User: A histidine sits amid the largely helical site on this target, an acylphosphatase from Dothideomycetes. What does a nanobody need to bind there?

Target: MTSKRISYTVKGEVQGVSFRYYTCKEARKVGVTGFVTNASDGTVQGEAQGDENAIEDFLHYLHKGPSAASVTGVEQSDMATKADENGFSQK

Starting nanobody: QVQLVESGGGLVQAGGSLRLSCAASGIPIPRFVIAWYRQDPGKQRALVARIRRGGRLYYDDSVKGRFTISRDNAKNTVHLQMNSLKPEDTAVYYCNAFRSKRSGFYWGQGTQVTVSS

Here is the predicted structure of the unmutated complex.
């Protein structure tokens, strides 16, 4: 099993639309661990770890977002994996 | 100029079949994740089926065994064969193309499917 970890930034009208709640729900469904948070610049940011297919499914969701959101872009960067991480949290 | 054009929607009686097509221009379908979503009135677009670049398939439980997603690389088209249709399958169906690298994310215009009882 080859795990991959990314940091991500979701741009657009993405705060105040339950983005973090639905992101956690999707992360658990597709099998990624990590976290999601609202940043002071108005973006949604976080980290996600899982196999390549799970990360791709997760990124697919981030580009869509919940119906109240208006996502204009998602940026990602590879980063080092973390051992023994469980779950996906809002921070 | 990426364009996804859905076709094949319409009115059908319960138990019937429809075949949706999503024809792409400006992108090579085999290099994208292609998905069909549907949107009931007043609800979010919900994932129905997905075909990944390597051909791995996903189906929502509500359509598993009744719907088949397939790809025609020569025509740069993805199909959704919908059998044993039920009134609850009534929705606007949207084609979506996604590639995480280089941030490709595209929707078609949608095609209406109406299943009468």
């Amino acid at each position: 099993m080859t795990s991959k970890r990314i940091s991500y930034t979701v741009k657009g009208e993405v705060q105040g639309v339950s983005f973090r709640y639905y992101t956690c729900k999707e992360a658990r469904k597709v099998g990624v661990t990590g976290f999601v948070t609202n940043a002071s610049d108005g973006t949604v940011q976080g980290e996600a770890q899982g196999d390549e297919n799970a990360i791709e499914d997760f990124l697919h969701y981030l580009h869509k977002g919940p119906s109240a959101a208006s996502v204009t872009g998602v940026e990602q960067s590879d980063m080092a994996t973390k051992a023994d991480e469980n779950g996906f949290s809002q921070k | 100029q990426v364009q996804l054009v859905e076709s094949g929607g319409g009115l059908v009686q319960a138990g019937g079949s429809l075949r949706l097509s999503c024809a792409a221009s400006g992108i090579p379908i085999p290099r994208f994740v292609i998905a069909w979503y549907r949107q009931d009135p007043g609800k979010q677009r919900a994932l129905v089926a997905r075909i990944r670049r390597g051909g791995r398939l996903y189906y929502d439980d509500s359509v598993k065994g009744r719907f088949t997603i397939s790809r025609d690389n020569a025509k740069n088209t993805v199909h959704l064969q919908m059998n044993s249709l039920k009134p609850e399958d009534t929705a606007v169906y949207y084609c979506n193309a996604f590639r995480s690298k280089r941030s490709g994310f595209y929707w078609g215009q949608g095609t209406q499917v109406t299943v009468s009882s």

Model: The structures are predictions, and every change in binding is computed from them rather than measured. Each variant is compared with the reference, the best design so far. Numbering is sequential along each chain, not by an antibody scheme.

User: The binder's CDR2 residues Arg50 and Arg53 form salt bridges with target Asp57 and Glu56, respectively. How do you rate Arg50Gln with Arg53Tyr?

Model: Very harmful, most likely. The model cannot place this variant reliably. Removing two positive charges opposite an acidic patch is a plausible cause, though their effects cannot be separated.

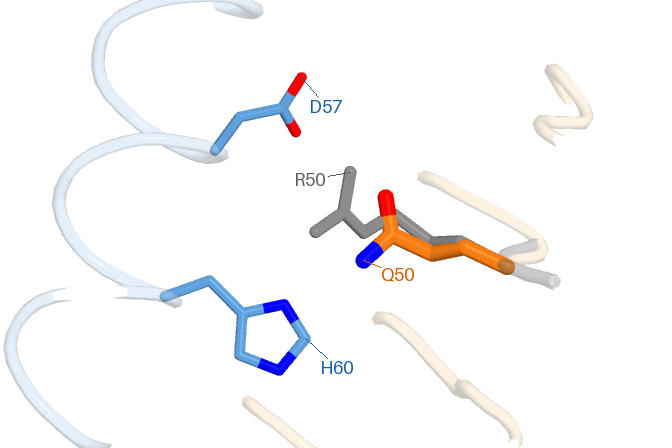
Arg50Gln is overlaid on the reference pose near target Asp57 and His60, with the old side chain gray, the new one orange and target residues blue. These views use one predicted model apiece and draw its polar contacts as dashes; the text goes by what most predictions agree on, which may be fewer bonds.

User: Binder Tyr58 grazes target Lys29, and Asn96 in CDR3 hydrogen-bonds to target His60. Is Tyr58Pro with Asn96Glu bad news?

Model: Yes, predicted binding suffers badly. Glu96 keeps the hydrogen bond and pairs with target Lys64, but binder Arg50 switches from target Asp57 to Glu26, and binder Phe105 leaves His60. Proline may distort the backbone, or the new charge may disturb its neighbors.

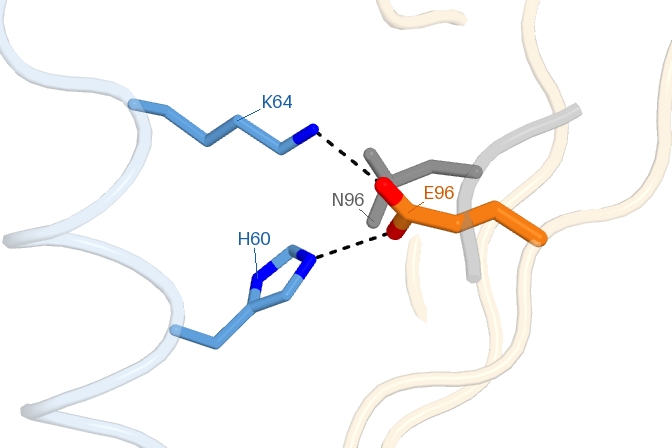
Asn96Glu is shown with target His60 and Lys64.

User: Ile34 in CDR1 has no stable contact with the target. Is Ile34Met deleterious?

Model: No, it is predicted to be neutral, so Ile34 stays. Methionine also makes no lasting contact, which may explain the tolerance. New contacts from binder Tyr37 to target His60 and binder Arg52 to target Asn53 bring no clear benefit.

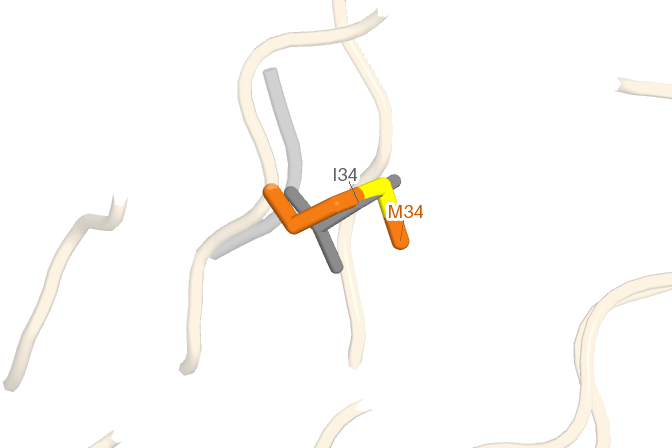
Ile34Met is shown with no target residue close enough to draw.

User: Binder Val33 rests against target Glu56, and binder Phe105 against target His60, His63 and Lys64. Rate Val33Ala with Phe105Gln.

Model: Strongly harmful, by prediction, and no dependable binding arrangement emerges. Shrinking one side chain and making the other polar probably removes too much nonpolar packing.

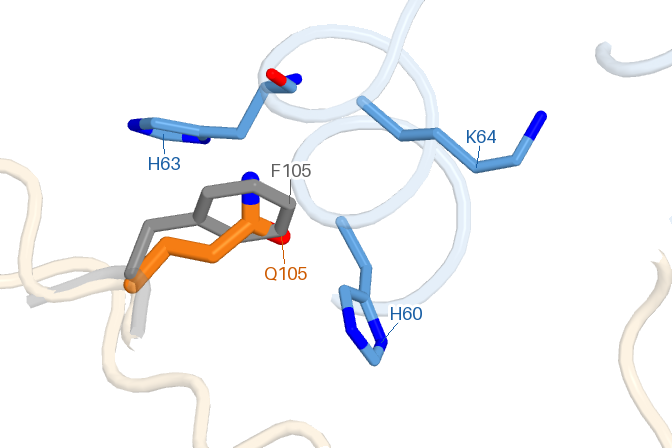
Phe105Gln is overlaid on the reference pose beside target His60, His63 and Lys64.

User: Is Arg50Asn alone bad news, given that arginine's salt bridge to target Asp57?

Model: Yes, modelled binding suffers. Asn50 holds no steady contact, although binder Arg52 now leans on target Asn53. Asparagine presumably lacks both the reach and the charge to engage the aspartate.

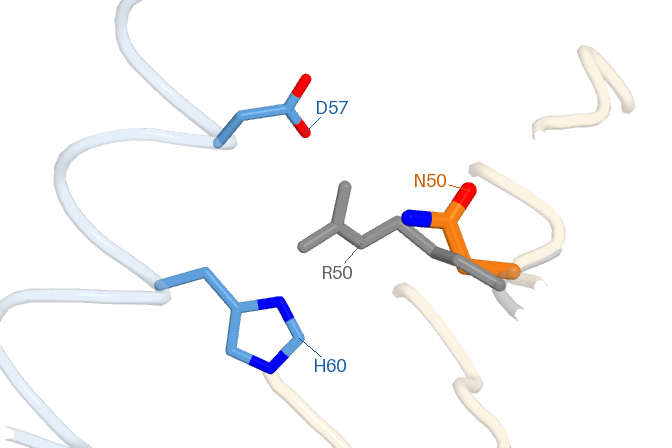
Arg50Asn is shown with target Asp57 and His60.

User: Binder Gly54 has no lasting contact, while Ser100 in CDR3 skims target Glu56, Leu59 and Gln76. Is Gly54Ser with Ser100Ala deleterious?

Model: No, it is predicted to be advantageous, and both substitutions enter the reference. Ser54 brushes target Asn53, and Ala100 settles against target Leu59. Binder Arg52 also packs against Asn53, and binder Ser103 hydrogen-bonds to the backbone of target Val74. A methyl group may suit leucine better than a hydroxyl does, but either substitution could be responsible.

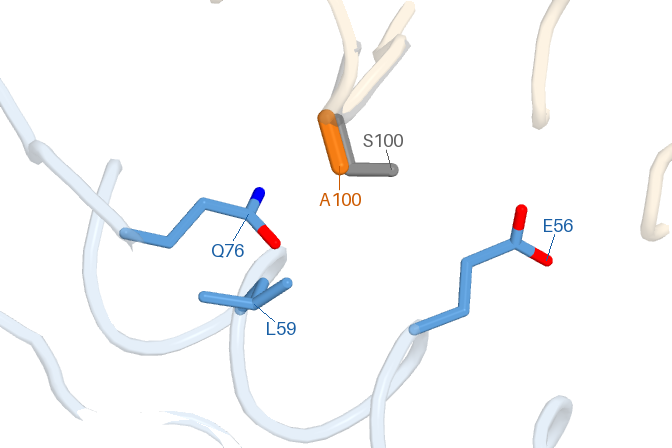
Ser100Ala is shown with target Glu56, Leu59 and Gln76.

User: Given that serine's bond to the backbone of target Val74, how does Ser103Asp rate?

Model: Neutral, most likely, so Ser103 stays. Aspartate keeps that bond, adds one to target His63 and touches target Gly73. The cost of stripping water from its charge may cancel those gains.

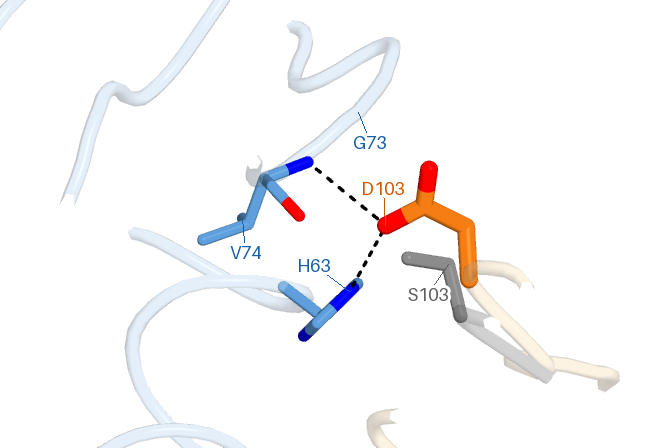
Ser103Asp is shown with target His63, Gly73 and Val74.

User: Binder Ser54 only brushes target Asn53, whereas Phe105 covers target His60, His63 and Lys64. Is Ser54Phe with Phe105Val bad news?

Model: Yes, expected binding falls sharply, and the variant's placement is uncertain. Valine may be too small to replace the ring, or the new phenylalanine may crowd CDR2.

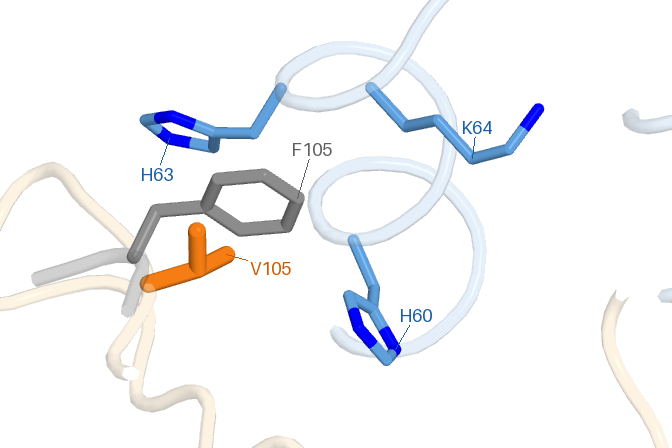
Phe105Val is shown with target His60, His63 and Lys64.

User: Binder Arg52 lies against target Asn53 and pairs with Asp57, while binder Tyr58 now hydrogen-bonds to target Lys29. Is Arg52Leu with Tyr58Phe deleterious?

Model: Yes, severely so in the model, which finds no convincing pose. Leucine cannot form the salt bridge, and phenylalanine lacks the bonding hydroxyl, so either loss could contribute.

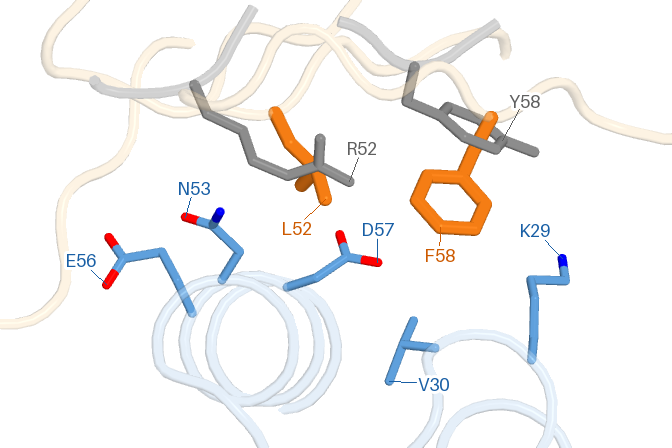
Arg52Leu and Tyr58Phe are shown with target Lys29, Val30, Asn53, Glu56 and Asp57.

User: Binder Arg53 pairs with target Glu56, and Phe98 in CDR3 spans target Glu56, Leu59, His60 and His63. Rate Arg53His with Phe98Met.

Model: Very harmful, most likely, with no trustworthy complex to inspect. Histidine is shorter than arginine and mostly uncharged, and flexible methionine may fit the helix less well than a flat ring.

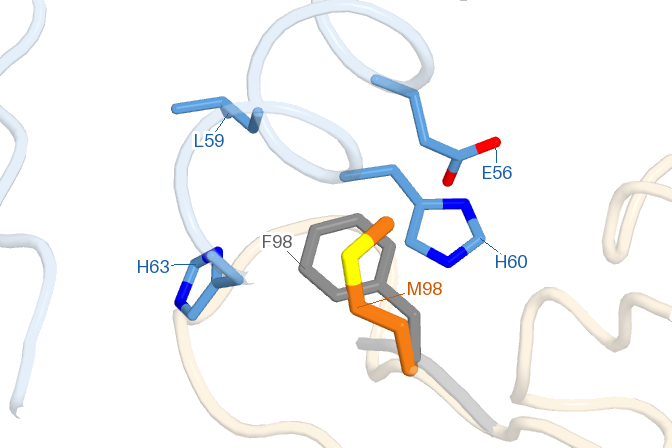
Phe98Met is overlaid on the reference pose beside target Glu56, Leu59, His60 and His63.

User: Binder Arg56 grazes target Asn53, and Tyr58 has its hydrogen bond to target Lys29. Is Arg56Glu with Tyr58Gly bad news?

Model: No, good news: predicted binding rises, and both join the reference. The binder's new Glu56 hydrogen-bonds to Asn53, while Gly58 has no stable partner. Binder Arg52 adds a salt bridge to the target's Glu56, and framework Trp107 meets target Lys64.

In exchange, binder Arg50 loses its packing against target Asp57 and a hydrogen bond to His60, and binder Ala100 leaves target Leu59. The pair may let CDR2 settle more favorably, but neither substitution can take sole credit.

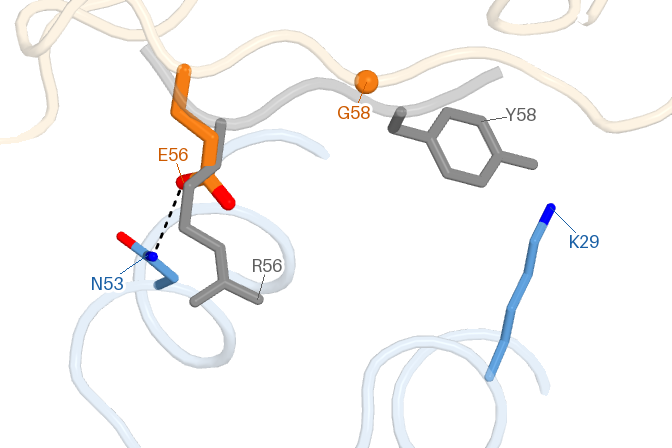
Arg56Glu and Tyr58Gly are shown with target Lys29 and Asn53.

User: Binder Arg53 still pairs with target Glu56, and Phe105 still covers target His60, His63 and Lys64. Is Arg53Lys with Phe105Val deleterious?

Model: Yes, the computed loss is large. Lys53 keeps the charge but holds no contact, and Val105 reaches only His63. Every variant replacing Phe105 fares badly, suggesting that its broad ring matters, though each carries a second substitution.

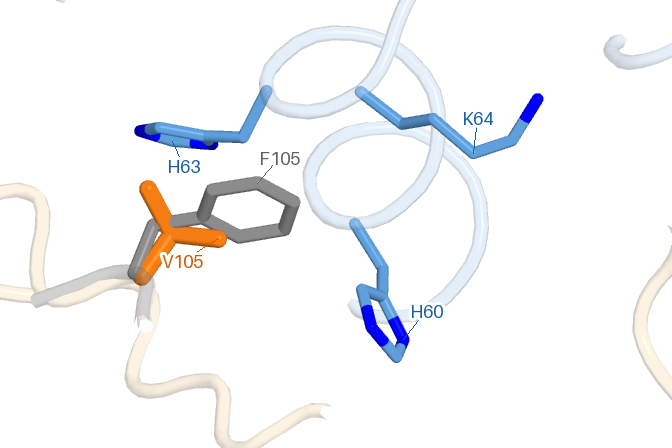
Phe105Val appears beside target His60, His63 and Lys64.

User: Binder Asn96 hydrogen-bonds to target His60, and Phe98 rests on target Leu59, His60 and His63. Rate Asn96Ser with Phe98Asn.

Model: Strongly harmful, by prediction. No reliable pose emerges, perhaps because two smaller side chains weaken both the polar and the nonpolar hold on His60.

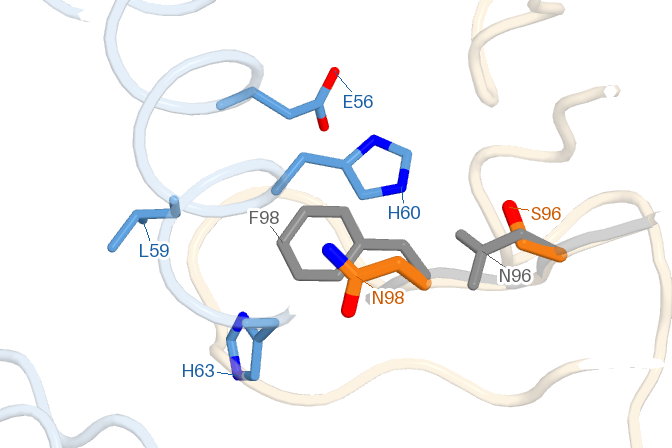
Phe98Asn and Asn96Ser are overlaid on the reference pose near target Glu56, Leu59, His60 and His63.

User: Binder Arg52 bridges target Glu56 and Asp57 and touches target Asn53, to which the binder's Glu56 hydrogen-bonds. Is Arg52Tyr with Glu56Arg bad news?

Model: Yes, modelled binding suffers greatly, and the nanobody shifts. Tyr52 hydrogen-bonds to target Glu26 and lies against target Val30 and Asp57, while Arg56 presses on the like-charged target Lys29. Binder Val33, Tyr37 and Gln44 lose contacts, although Val33 and Arg50 gain target His60. Lost salt bridges and charge repulsion are plausible causes.

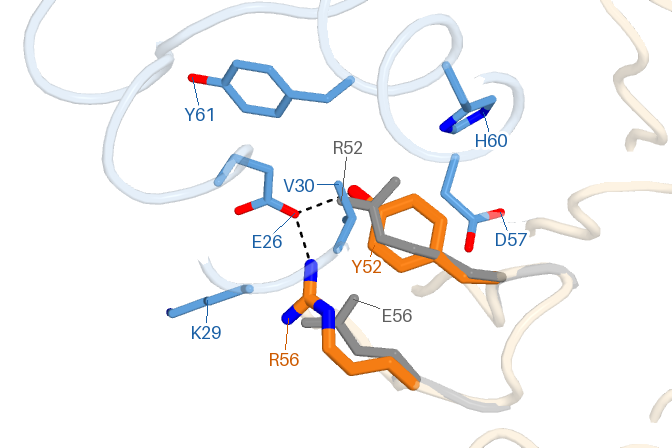
Arg52Tyr and Glu56Arg are shown, with the old binder overlaid on the new pose, near target Glu26, Lys29, Val30, Asp57, His60 and Tyr61.

User: Val33 in CDR1 sits against target Glu56. Is Val33Leu deleterious?

Model: No, it is predicted to be advantageous, and this variant becomes the reference. Leu33 keeps the same partner, and binder Tyr37 gains packing against target His60, while binder Arg53 loses its salt bridge to target Glu56. Leucine may fill the space better, but the contacts alone do not explain the gain.

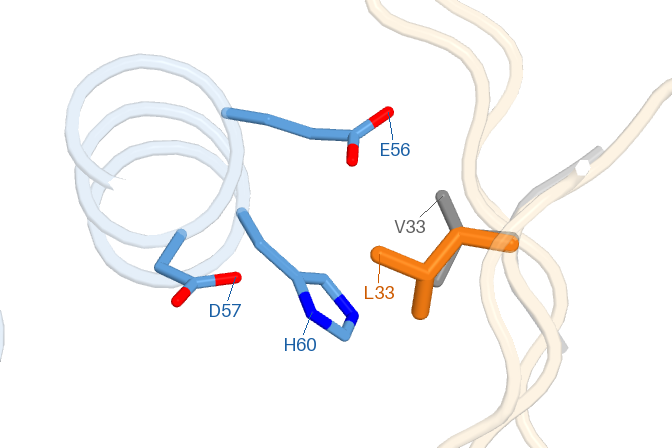
Val33Leu is shown with target Glu56, Asp57 and His60.

User: Binder Arg52 engages target Asn53, Glu56 and Asp57, and binder Phe98 spans target Glu56, Leu59, His60 and His63. Rate Arg52His with Phe98Thr.

Model: Very harmful, most likely. His52 touches the same residues, but with hydrogen bonds and packing in place of salt bridges. Thr98 hydrogen-bonds to His60 and reaches only the two histidines. Binder Asn96 and Trp107 lose their contacts, while Leu33 and Arg53 gain some. The additions apparently cannot replace charge pairing and aromatic coverage.

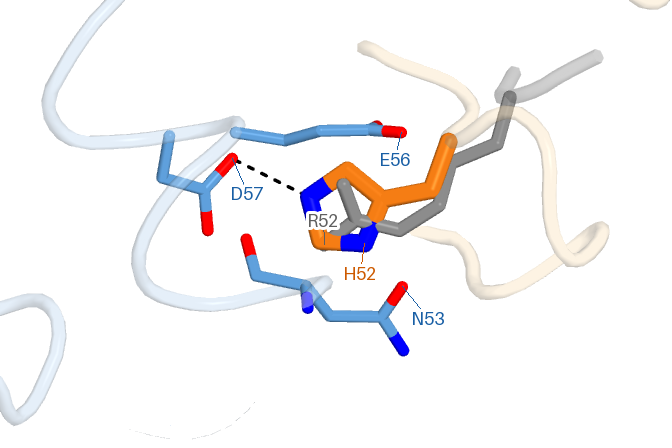
Arg52His is shown with target Asn53, Glu56 and Asp57.

User: Which design is best overall?

Model: The one carrying Val33Leu, Gly54Ser, Arg56Glu, Tyr58Gly and Ser100Ala. Its predicted binding is far better than the starting nanobody's, and its interface is modelled with confidence.

Its sequence: QVQLVESGGGLVQAGGSLRLSCAASGIPIPRFLIAWYRQDPGKQRALVARIRRSGELGYDDSVKGRFTISRDNAKNTVHLQMNSLKPEDTAVYYCNAFRAKRSGFYWGQGTQVTVSS

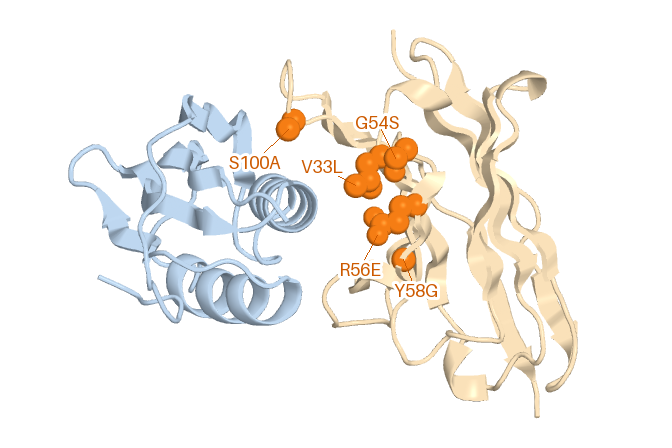
The whole final complex shows the target in pale blue and the binder in pale orange, with side chains that differ from the start as orange spheres.

User: What does this target want from a binder?

Model: The predictions favor long, positive side chains facing its acidic patch: binder Arg50 at target Asp57, and binder Arg52 at target Glu56 and Asp57. They also favor aromatic rings at binder positions 98 and 105, covering the target helix around His60 and His63, with binder Asn96 hydrogen-bonding to His60. Of these binder residues, only Arg50 is tested alone.

Leucine is preferred to valine at binder position 33, while Ser54 with Ala100, and Glu56 with Gly58, are favored as pairs. Framework Tyr37, Trp107 and Gln44 add contacts across target His60, Lys64 and Ser67, though no variant tests them.

The predictions argue against neutralizing Arg50 or Arg52, swapping the central rings for small or polar side chains, and placing positive charge beside target Lys29. Extra hydrogen bonds alone do not guarantee better predicted binding.